Scientist: The target is the probable bacterial ribonuclease FitB: MYLLDTNIISELKKLDSGKIHPQVQRWAYSINLMQTKVSVVSITEIRTGILSLARKDQAQAASLDNWFTNRLLPAYRTRTLSVDTEVALICAQLHIPAKRPINDAYIAATAIAHNLTLVTRNVRDFQGLPLMLENPFE

The starting antibody Fv, numbered sequentially along each chain, is: VH: QVQLVQSGAEVKKPGSSVKVSCKASGYTISDYIMHWVRQAPGQGLEWMGIIDLEEDYTYYNQRFKGRVTITADESTSTAYMELSSLRSEDTAVYYCARQDDDYGSFDYWGQGTLVTVSS VL: DIVMTQTPLSLSVTPGQPASISCRSSQSLVNLFGSIMLHWYLQKPGQSPQLLIYKVSNRASGVPDRFSGSGSGTDFTLKISRVEAEDVGVYYCMQTNYGLVTFGQGTKLEIK

Predicted complex (target, then binder):
Amino acid sequence: MYLLDTNIISELKKLDSGKIHPQVQRWAYSINLMQTKVSVVSITEIRTGILSLARKDQAQAASLDNWFTNRLLPAYRTRTLSVDTEVALICAQLHIPAKRPINDAYIAATAIAHNLTLVTRNVRDFQGLPLMLENPFE
Amino acid sequence: QVQLVQSGAEVKKPGSSVKVSCKASGYTISDYIMHWVRQAPGQGLEWMGIIDLEEDYTYYNQRFKGRVTITADESTSTAYMELSSLRSEDTAVYYCARQDDDYGSFDYWGQGTLVTVSS
Amino acid sequence: DIVMTQTPLSLSVTPGQPASISCRSSQSLVNLFGSIMLHWYLQKPGQSPQLLIYKVSNRASGVPDRFSGSGSGTDFTLKISRVEAEDVGVYYCMQTNYGLVTFGQGTKLEIK
Repeated sequence: MYLLDTNIISELKKLDSGKIHPQVQRWAYSINLMQTKVSVVSITEIRTGILSLARKDQAQAASLDNWFTNRLLPAYRTRTLSVDTEVALICAQLHIPAKRPINDAYIAATAIAHNLTLVTRNVRDFQGLPLMLENPFE
Repeated sequence: QVQLVQSGAEVKKPGSSVKVSCKASGYTISDYIMHWVRQAPGQGLEWMGIIDLEEDYTYYNQRFKGRVTITADESTSTAYMELSSLRSEDTAVYYCARQDDDYGSFDYWGQGTLVTVSS
Repeated sequence: DIVMTQTPLSLSVTPGQPASISCRSSQSLVNLFGSIMLHWYLQKPGQSPQLLIYKVSNRASGVPDRFSGSGSGTDFTLKISRVEAEDVGVYYCMQTNYGLVTFGQGTKLEIK
């Protein structure tokens, strides 16, 4: 079972345009997509990115918002994981001995709490944590 | 008006290399993925690989086992495909094709370059 | 890898009659978001391939409405409602879903 990091969700959007990296596309079709989950933190990150882009390029931001609202959210309506007390307590431990970017810590804590493999482009950002990691770009 | 114009026909000996050019006009070459496809005489279409200048990667069909190299020069708006260690079965028409930005189809093709490999 | 199988491989049609070409994939072409990256091309004699249909059923610009595409999952069909002399050539289906581009073997259409 897989938890998708934000950068993987962003790459999977490219399935609809065919611009997706070929190795990621292969990985996406080699797994059971109903076994993939996303964190509510990734939902926040994607929405924040769209709102920020709207200040610079309203047409592109509108296109991304349409995909977000009509494709991503419906696809993951029952597979978006929240941050509850268990995830929060695990997240706190991940800041010891060294603090991490807060969103990365919550995403990792979600994967640990649910015993999920974290799928990410940036495996280095999660090295040394008690979770399974997978990079479909490699 | 989008146009892809390829270099002229070539005759090569076995064991040598060929480099086919594809000059793009009417758009910015780095905005679109470029594909290379070949067609042996009387045969179907065979995909060779891609270059994505925006995301800075190339990806090749394993059937060529490292014999193919795809490059591009943004300043001249030209993509290149080099095929090394040529064999007689590499005799084919070689096409460049642009991938559409929204739908993943190949919307524009070059005119094709015949490469003949013979002793 | 995905195998794309076209039937028939050759088709001889009387002008004005319909034609139908089947393309079958070895695996479903439906992606996570429900899109299908299945396209049809026509290669007229001595020419480069040209796009006819993109994403199963959408006609490319300038393609006559006698061409239509349909299908889902693993089974796809290109139909020509009334074949004309200019439709002669080889028709290819193409998928771009599985990290490799794969073409069908081609279907040669000739006029009787």

Colleague: All structures and binding changes here come from computed predictions for each mutant, not from measurements.

Scientist: Does VL Gly99→Ile reduce binding to the target?

Colleague: Yes, predicted binding drops sharply. This CDR-L3 position keeps its backbone hydrogen bond to target Gln25, and isoleucine adds packing against target Pro22 and Arg26. However, VL Phe33 loses its packing with target Leu15, as does VL Asn97 with target Tyr29. A branched side chain may unsettle a loop that relies on glycine's small size. The starting design remains the current lead.

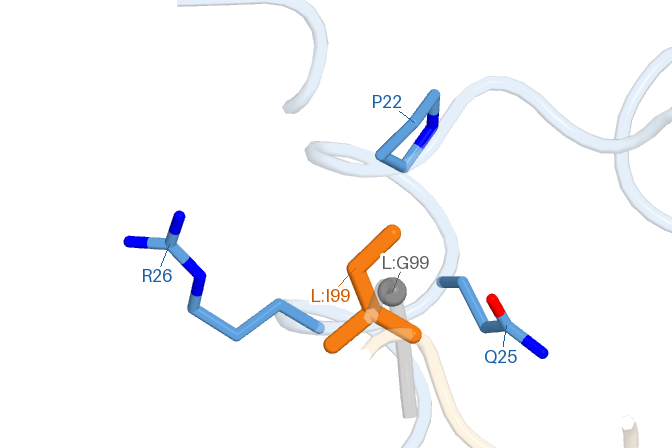
VL Gly99→Ile near target Pro22, Gln25 and Arg26, with the old residue gray, the new one orange and target residues blue. The close-ups each come from a single predicted structure, whose polar contacts are dashed; the discussion ignores those that don't recur across predictions.

Scientist: Estimate whether VL Met37→Tyr/Thr96→Met/Tyr98→Phe improves, impairs or maintains binding.

Colleague: It likely impairs it severely, so the mutant is dropped. In the current lead, VL Met37 rests against target Asp16, the VL Thr96 backbone hydrogen-bonds to target Gln25, and VL Tyr98 lies against target Tyr29. The mutant cannot be placed reliably on FitB, so its contacts are unknown and no single mutation takes the blame.

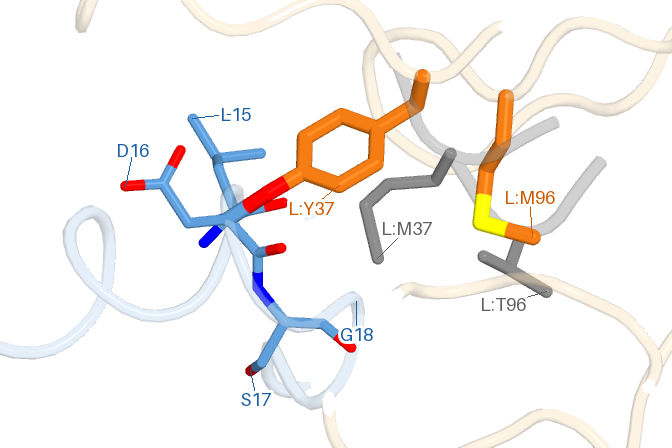
VL Met37→Tyr/Thr96→Met with target Leu15, Asp16, Ser17 and Gly18.

Scientist: Would VH Tyr57→His/VL Phe33→Ser/VL Gly99→Gln hurt the binder's grip?

Colleague: Yes, it is predicted to weaken binding greatly, leaving no dependable binding geometry. VL Phe33 in CDR-L1 normally touches a largely hydrophobic target patch including Leu12, Leu15, Trp67 and Ala75, which a small, polar serine would probably cover poorly. But the mutant also replaces the VH Tyr57 ring against target His21 and Pro22, along with the CDR-L3 glycine, so the causes cannot be separated. The current lead stands.

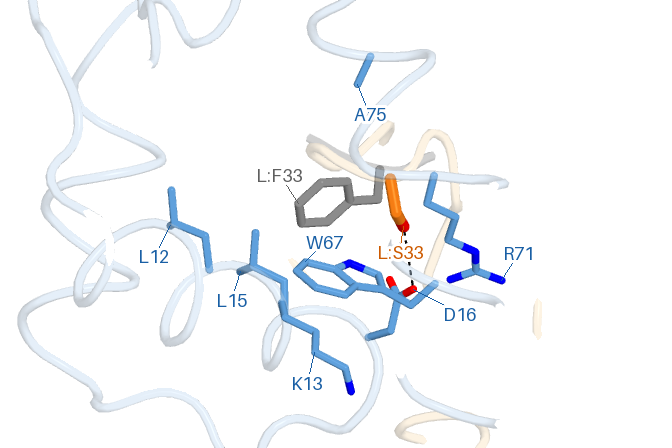
VL Phe33→Ser with target residues including Leu12, Leu15, Trp67, Arg71 and Ala75.

Scientist: In which direction does VL Tyr98→Asn push binding?

Colleague: Upward in the prediction, and this becomes the current lead. Asparagine still sits against target Tyr29, which gains packing from framework residue VL Ile2 and a hydrogen bond from VL Gln27. Perhaps the smaller side chain lets those neighbors approach. VH Asp101 also gains packing with target Lys19. These gains apparently outweigh losing the VL Asn31 bond to the target Leu15 backbone and the VL Phe33 contacts with target Asp16 and Trp67.

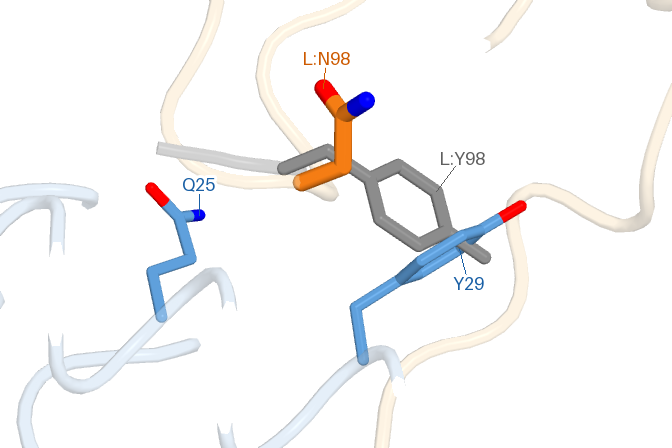
VL Tyr98→Asn beside target Gln25 and Tyr29.

Scientist: Does VH Tyr57→Asn/VL Ser35→Val reduce binding?

Colleague: Yes, predicted binding falls far below the current lead's, and neither mutation is kept. The modelled complex is too uncertain to read. Asparagine lacks the ring that covers target His21 and Pro22, and valine lacks the hydroxyl to hydrogen-bond with target Asp16. Either loss could matter.

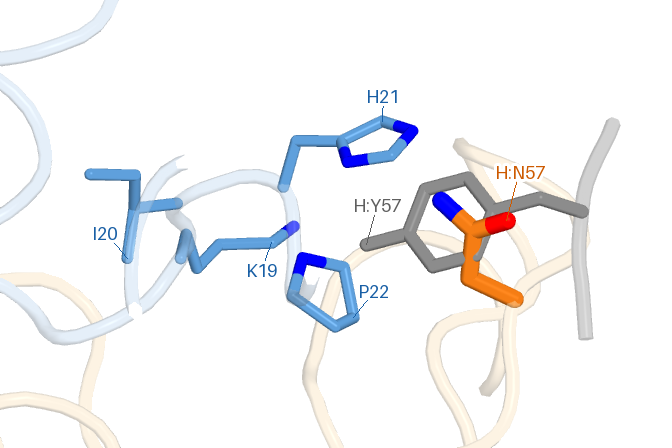
VH Tyr57→Asn near target Lys19, Ile20, His21 and Pro22.

Scientist: Should VL Met37→Lys improve, impair or maintain binding?

Colleague: It likely impairs it badly, so methionine stays. This CDR-L1 residue packs against target Asp16, which might suggest that lysine could form a salt bridge, yet no trustworthy arrangement emerges. Possibly, stripping water from the new charge costs more than pairing would repay.

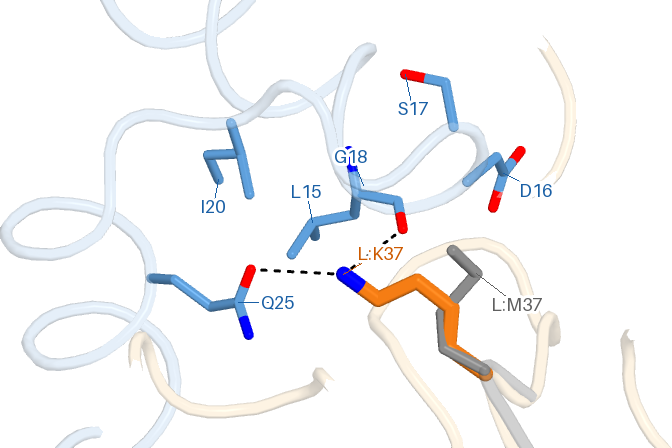
VL Met37→Lys with target Leu15 through Gly18, Ile20 and Gln25.

Scientist: Would VH Gln99→Trp/Asp100→Asn hurt the grip?

Colleague: No, it is expected to improve it, and both CDR-H3 mutations enter the current lead. Glutamine hydrogen-bonds to the backbone of target Gly18, whereas tryptophan lies against that glycine and bonds to the target Ser17 backbone. Glycine leaves the main chain exposed, which may suit a flat ring. VH position 100 only grazes target Ser17 before and after, though its share of the gain is unknown.

Elsewhere, VH Gly104 loses its backbone bond to target Ser17, while VH Ile33, VL Leu32 and VL Asn97 gain packing with target Lys19, Ile31 and Tyr29, respectively.

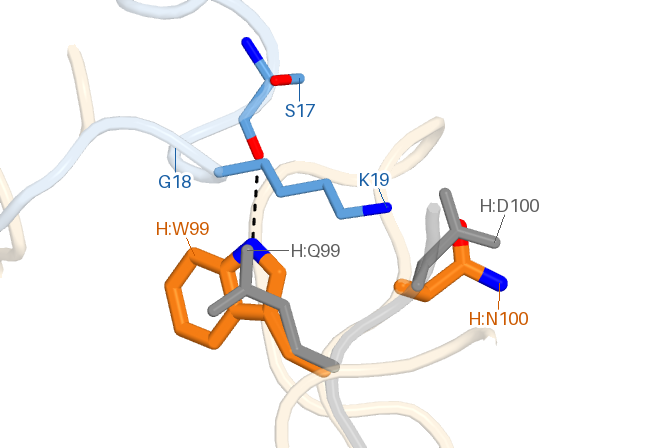
VH Gln99→Trp/Asp100→Asn beside target Ser17, Gly18 and Lys19.

Scientist: Which way does VL Asn97→Ser push binding?

Colleague: Nowhere much; predicted binding stays about level, and the current lead keeps asparagine. That residue packs against target Tyr29, while serine only brushes target Gln25 and Tyr29. The contact seems dispensable, perhaps because other VL residues also hold the tyrosine.

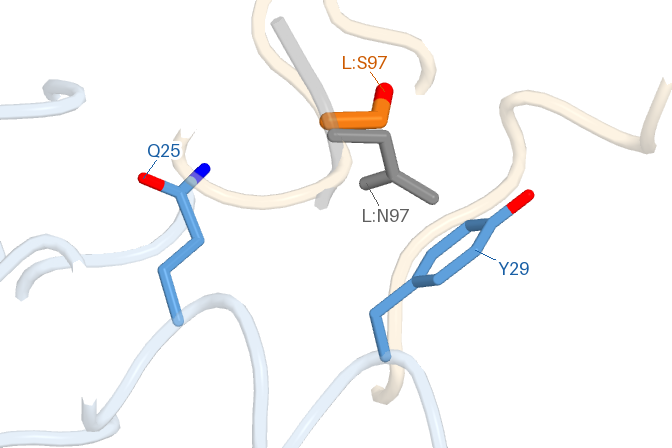
VL Asn97→Ser near target Gln25 and Tyr29.

Scientist: Does VH Tyr57→Met/Asp101→Asn reduce binding?

Colleague: Yes, it lowers predicted binding and is set aside. Methionine preserves the contacts with target His21 and Pro22. Asparagine touches target Ser17 and Lys19 but, being neutral, gives up the salt bridge to that lysine. This is a plausible cause, although methionine may also be an imperfect substitute for a ring.

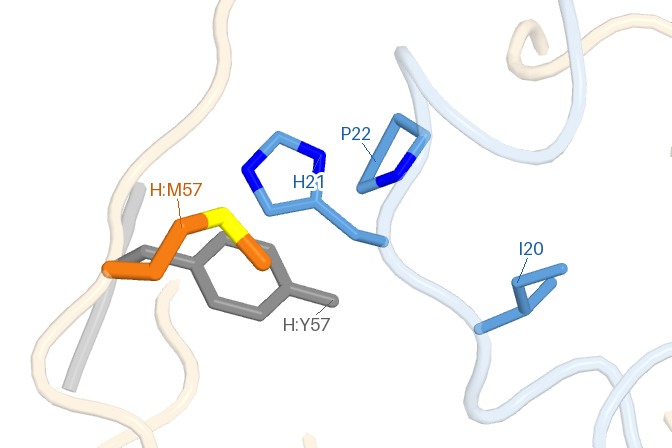
VH Tyr57→Met beside target Ile20, His21 and Pro22.

Scientist: Estimate whether VL Leu32→Glu improves, impairs or maintains binding.

Colleague: It likely impairs it, so leucine stays. In the current lead, this CDR-L1 residue nestles among target Leu12, Leu15, Ile31, Asn32 and Leu33. Glutamate packs only against target Met34, suggesting that the mostly nonpolar patch disfavors its charge. The VL Asn31 bond to target Asp16 and the VL Asn97 packing with target Tyr29 also disappear, although VL Phe33 reaches target Tyr76 and the VL Ser35 backbone bonds to target Asp16.

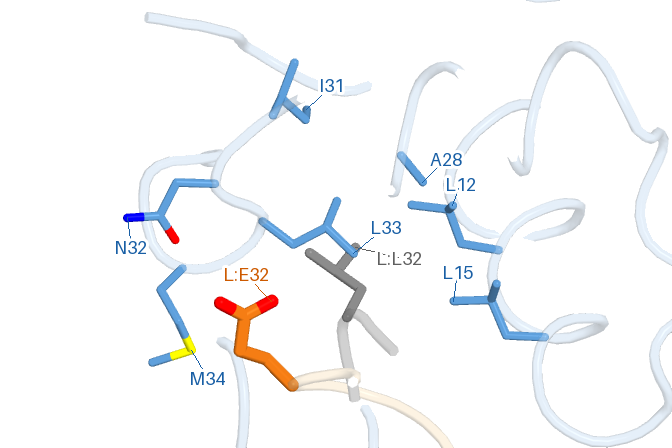
VL Leu32→Glu with target Leu12, Leu15, Ala28 and Ile31 through Met34.

Scientist: Would VH Tyr59→Asn/VL Ser28→Pro/VL Asn31→Tyr hurt the grip?

Colleague: Yes, computed binding weakens drastically, and the current lead is unchanged. The mutant's position on FitB is unresolved, but each original residue has a role. VH Tyr59 lies against target Pro22 and Gln23, the VL Ser28 backbone bonds to target Tyr29, and VL Asn31 bonds to target Asp16. Removing a ring, constraining the backbone or crowding a polar site could each contribute.

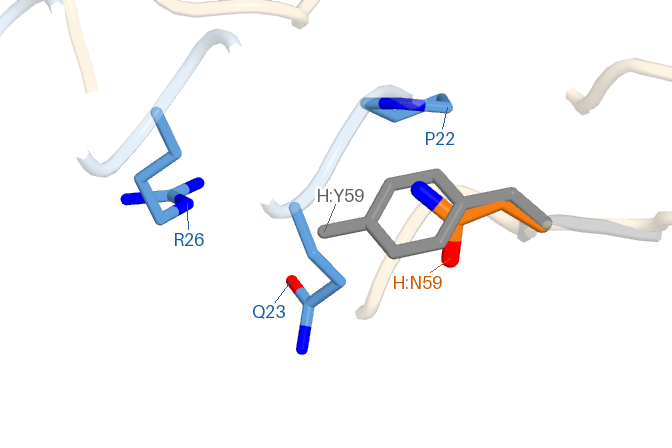
VH Tyr59→Asn, overlaid on the earlier design's pose, with target Pro22, Gln23 and Arg26.

Scientist: In which direction does VH Met34→Ile push binding?

Colleague: It stays roughly put in the prediction, and the mutation is not carried forward. Neither side chain at this CDR-H1 position touches FitB consistently. The nearby VH Asp31 backbone gains a hydrogen bond to target Lys19, without evident benefit.

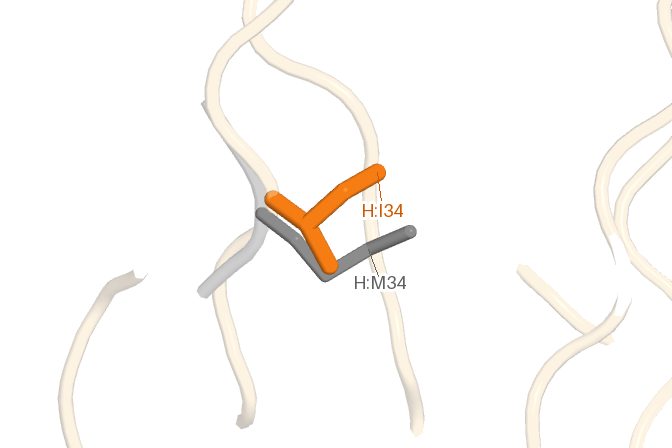
VH Met34→Ile, with no target residue close enough to draw.

Scientist: Does VH Tyr59→Trp/VL Asn98→Asp/VL Gly99→Lys reduce binding?

Colleague: Yes, the predicted loss is large, so the current lead holds. Tryptophan keeps the contacts with target Pro22 and Gln23 and adds Arg26. Lysine packs against target Pro22 and Arg26 and makes a backbone bond to target Gln25, but brings its positive charge close to the arginine. Aspartate merely skims target Gln25, and target Tyr29 loses its contacts with VL positions 2, 28 and 98. Repulsion and a looser hold on that tyrosine may both hurt, despite new CDR-L1 contacts with target Leu15 and Arg71.

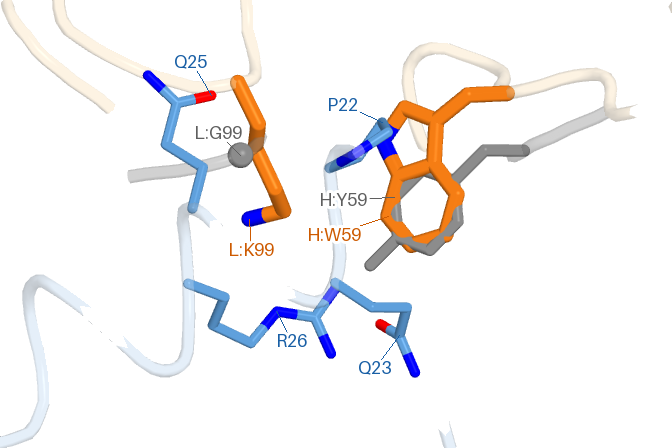
VH Tyr59→Trp/VL Gly99→Lys with target Pro22, Gln23, Gln25 and Arg26.

Scientist: Do you expect VH Trp99→Tyr/VL Asn31→Lys to improve, impair or maintain binding?

Colleague: It likely impairs it heavily, and both mutations are discarded. They put at risk the tryptophan's fit against target Ser17 and Gly18 and the asparagine's hydrogen bond to target Asp16. With no credible complex to inspect, I cannot say which matters more.

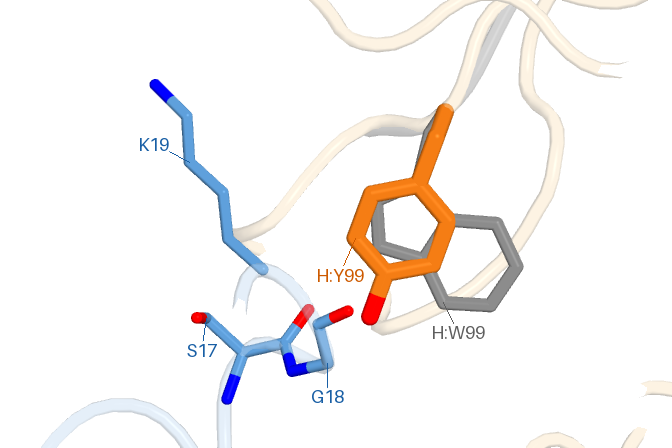
VH Trp99→Tyr, overlaid on the earlier design's pose, with target Ser17, Gly18 and Lys19.

Scientist: Would VH Tyr32→Ser/VH Asp52→Asn/VL Thr96→Ala hurt the grip?

Colleague: No, it is predicted to improve it, and this mutant becomes the current lead. Neither VH position makes a lasting target contact before or after, and VL Ala96 keeps threonine's backbone bond to target Gln25. The contacts do not explain the gain.

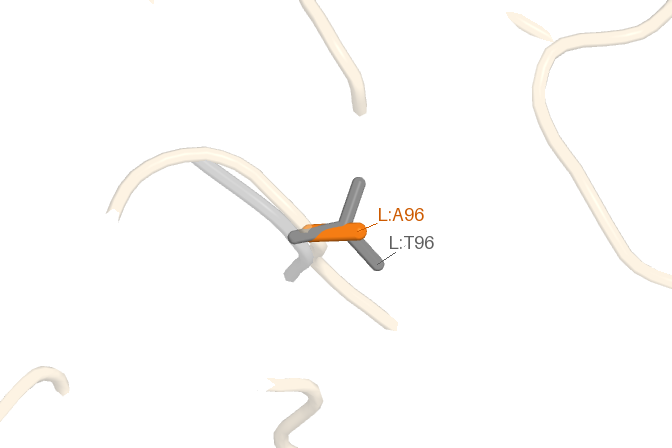
VL Thr96→Ala, with no target residue near enough to show.

Scientist: Which design is best overall?

Colleague: That one, with predicted binding far better than at the start. It carries VH Tyr32→Ser/Asp52→Asn/Gln99→Trp/Asp100→Asn and VL Thr96→Ala/Tyr98→Asn. Its sequence is: VH: QVQLVQSGAEVKKPGSSVKVSCKASGYTISDSIMHWVRQAPGQGLEWMGIINLEEDYTYYNQRFKGRVTITADESTSTAYMELSSLRSEDTAVYYCARWNDDYGSFDYWGQGTLVTVSS VL: DIVMTQTPLSLSVTPGQPASISCRSSQSLVNLFGSIMLHWYLQKPGQSPQLLIYKVSNRASGVPDRFSGSGSGTDFTLKISRVEAEDVGVYYCMQANNGLVTFGQGTKLEIK

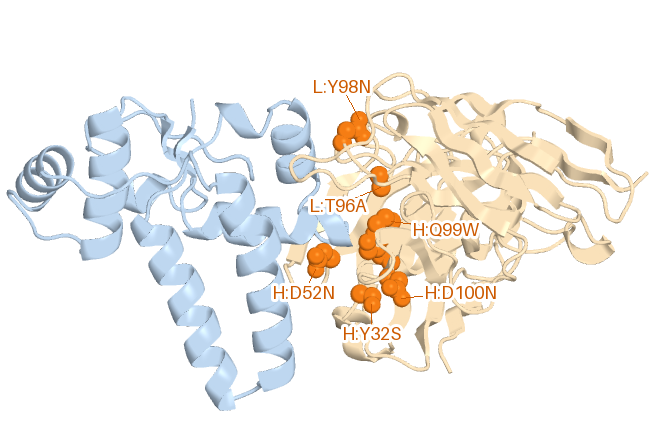
The whole final complex, with the target pale blue, the binder pale orange and side chains that differ from the start as orange spheres.

Scientist: So what does FitB want from a binder?

Colleague: The predictions favor hydrophobic VL Leu32 and Phe33 against target Leu12, Leu15 and Leu33, with small, polar VL Asn31 and Ser35 bonding to target Asp16. Along the target's loop, they favor VH Trp99 at Ser17 and Gly18, acidic VH Glu54 and Asp101 at Lys19, and aromatic VH Tyr57 and Tyr59 around neighboring Pro22. VH Glu55 adds a salt bridge to target Lys14. In CDR-L3, VL Ala96 and Gly99 offer backbone bonds to target Gln25, while a compact VL Asn98 shares target Tyr29 with VL Ile2 and Gln27.

The single mutants argue against glutamate at VL 32, lysine at VL 37 and a bulky residue at VL 99. The combined mutants suggest, less firmly, that one should avoid replacing the CDR-H2 tyrosines, enlarging VL Asn31 or neutralizing VH Asp101.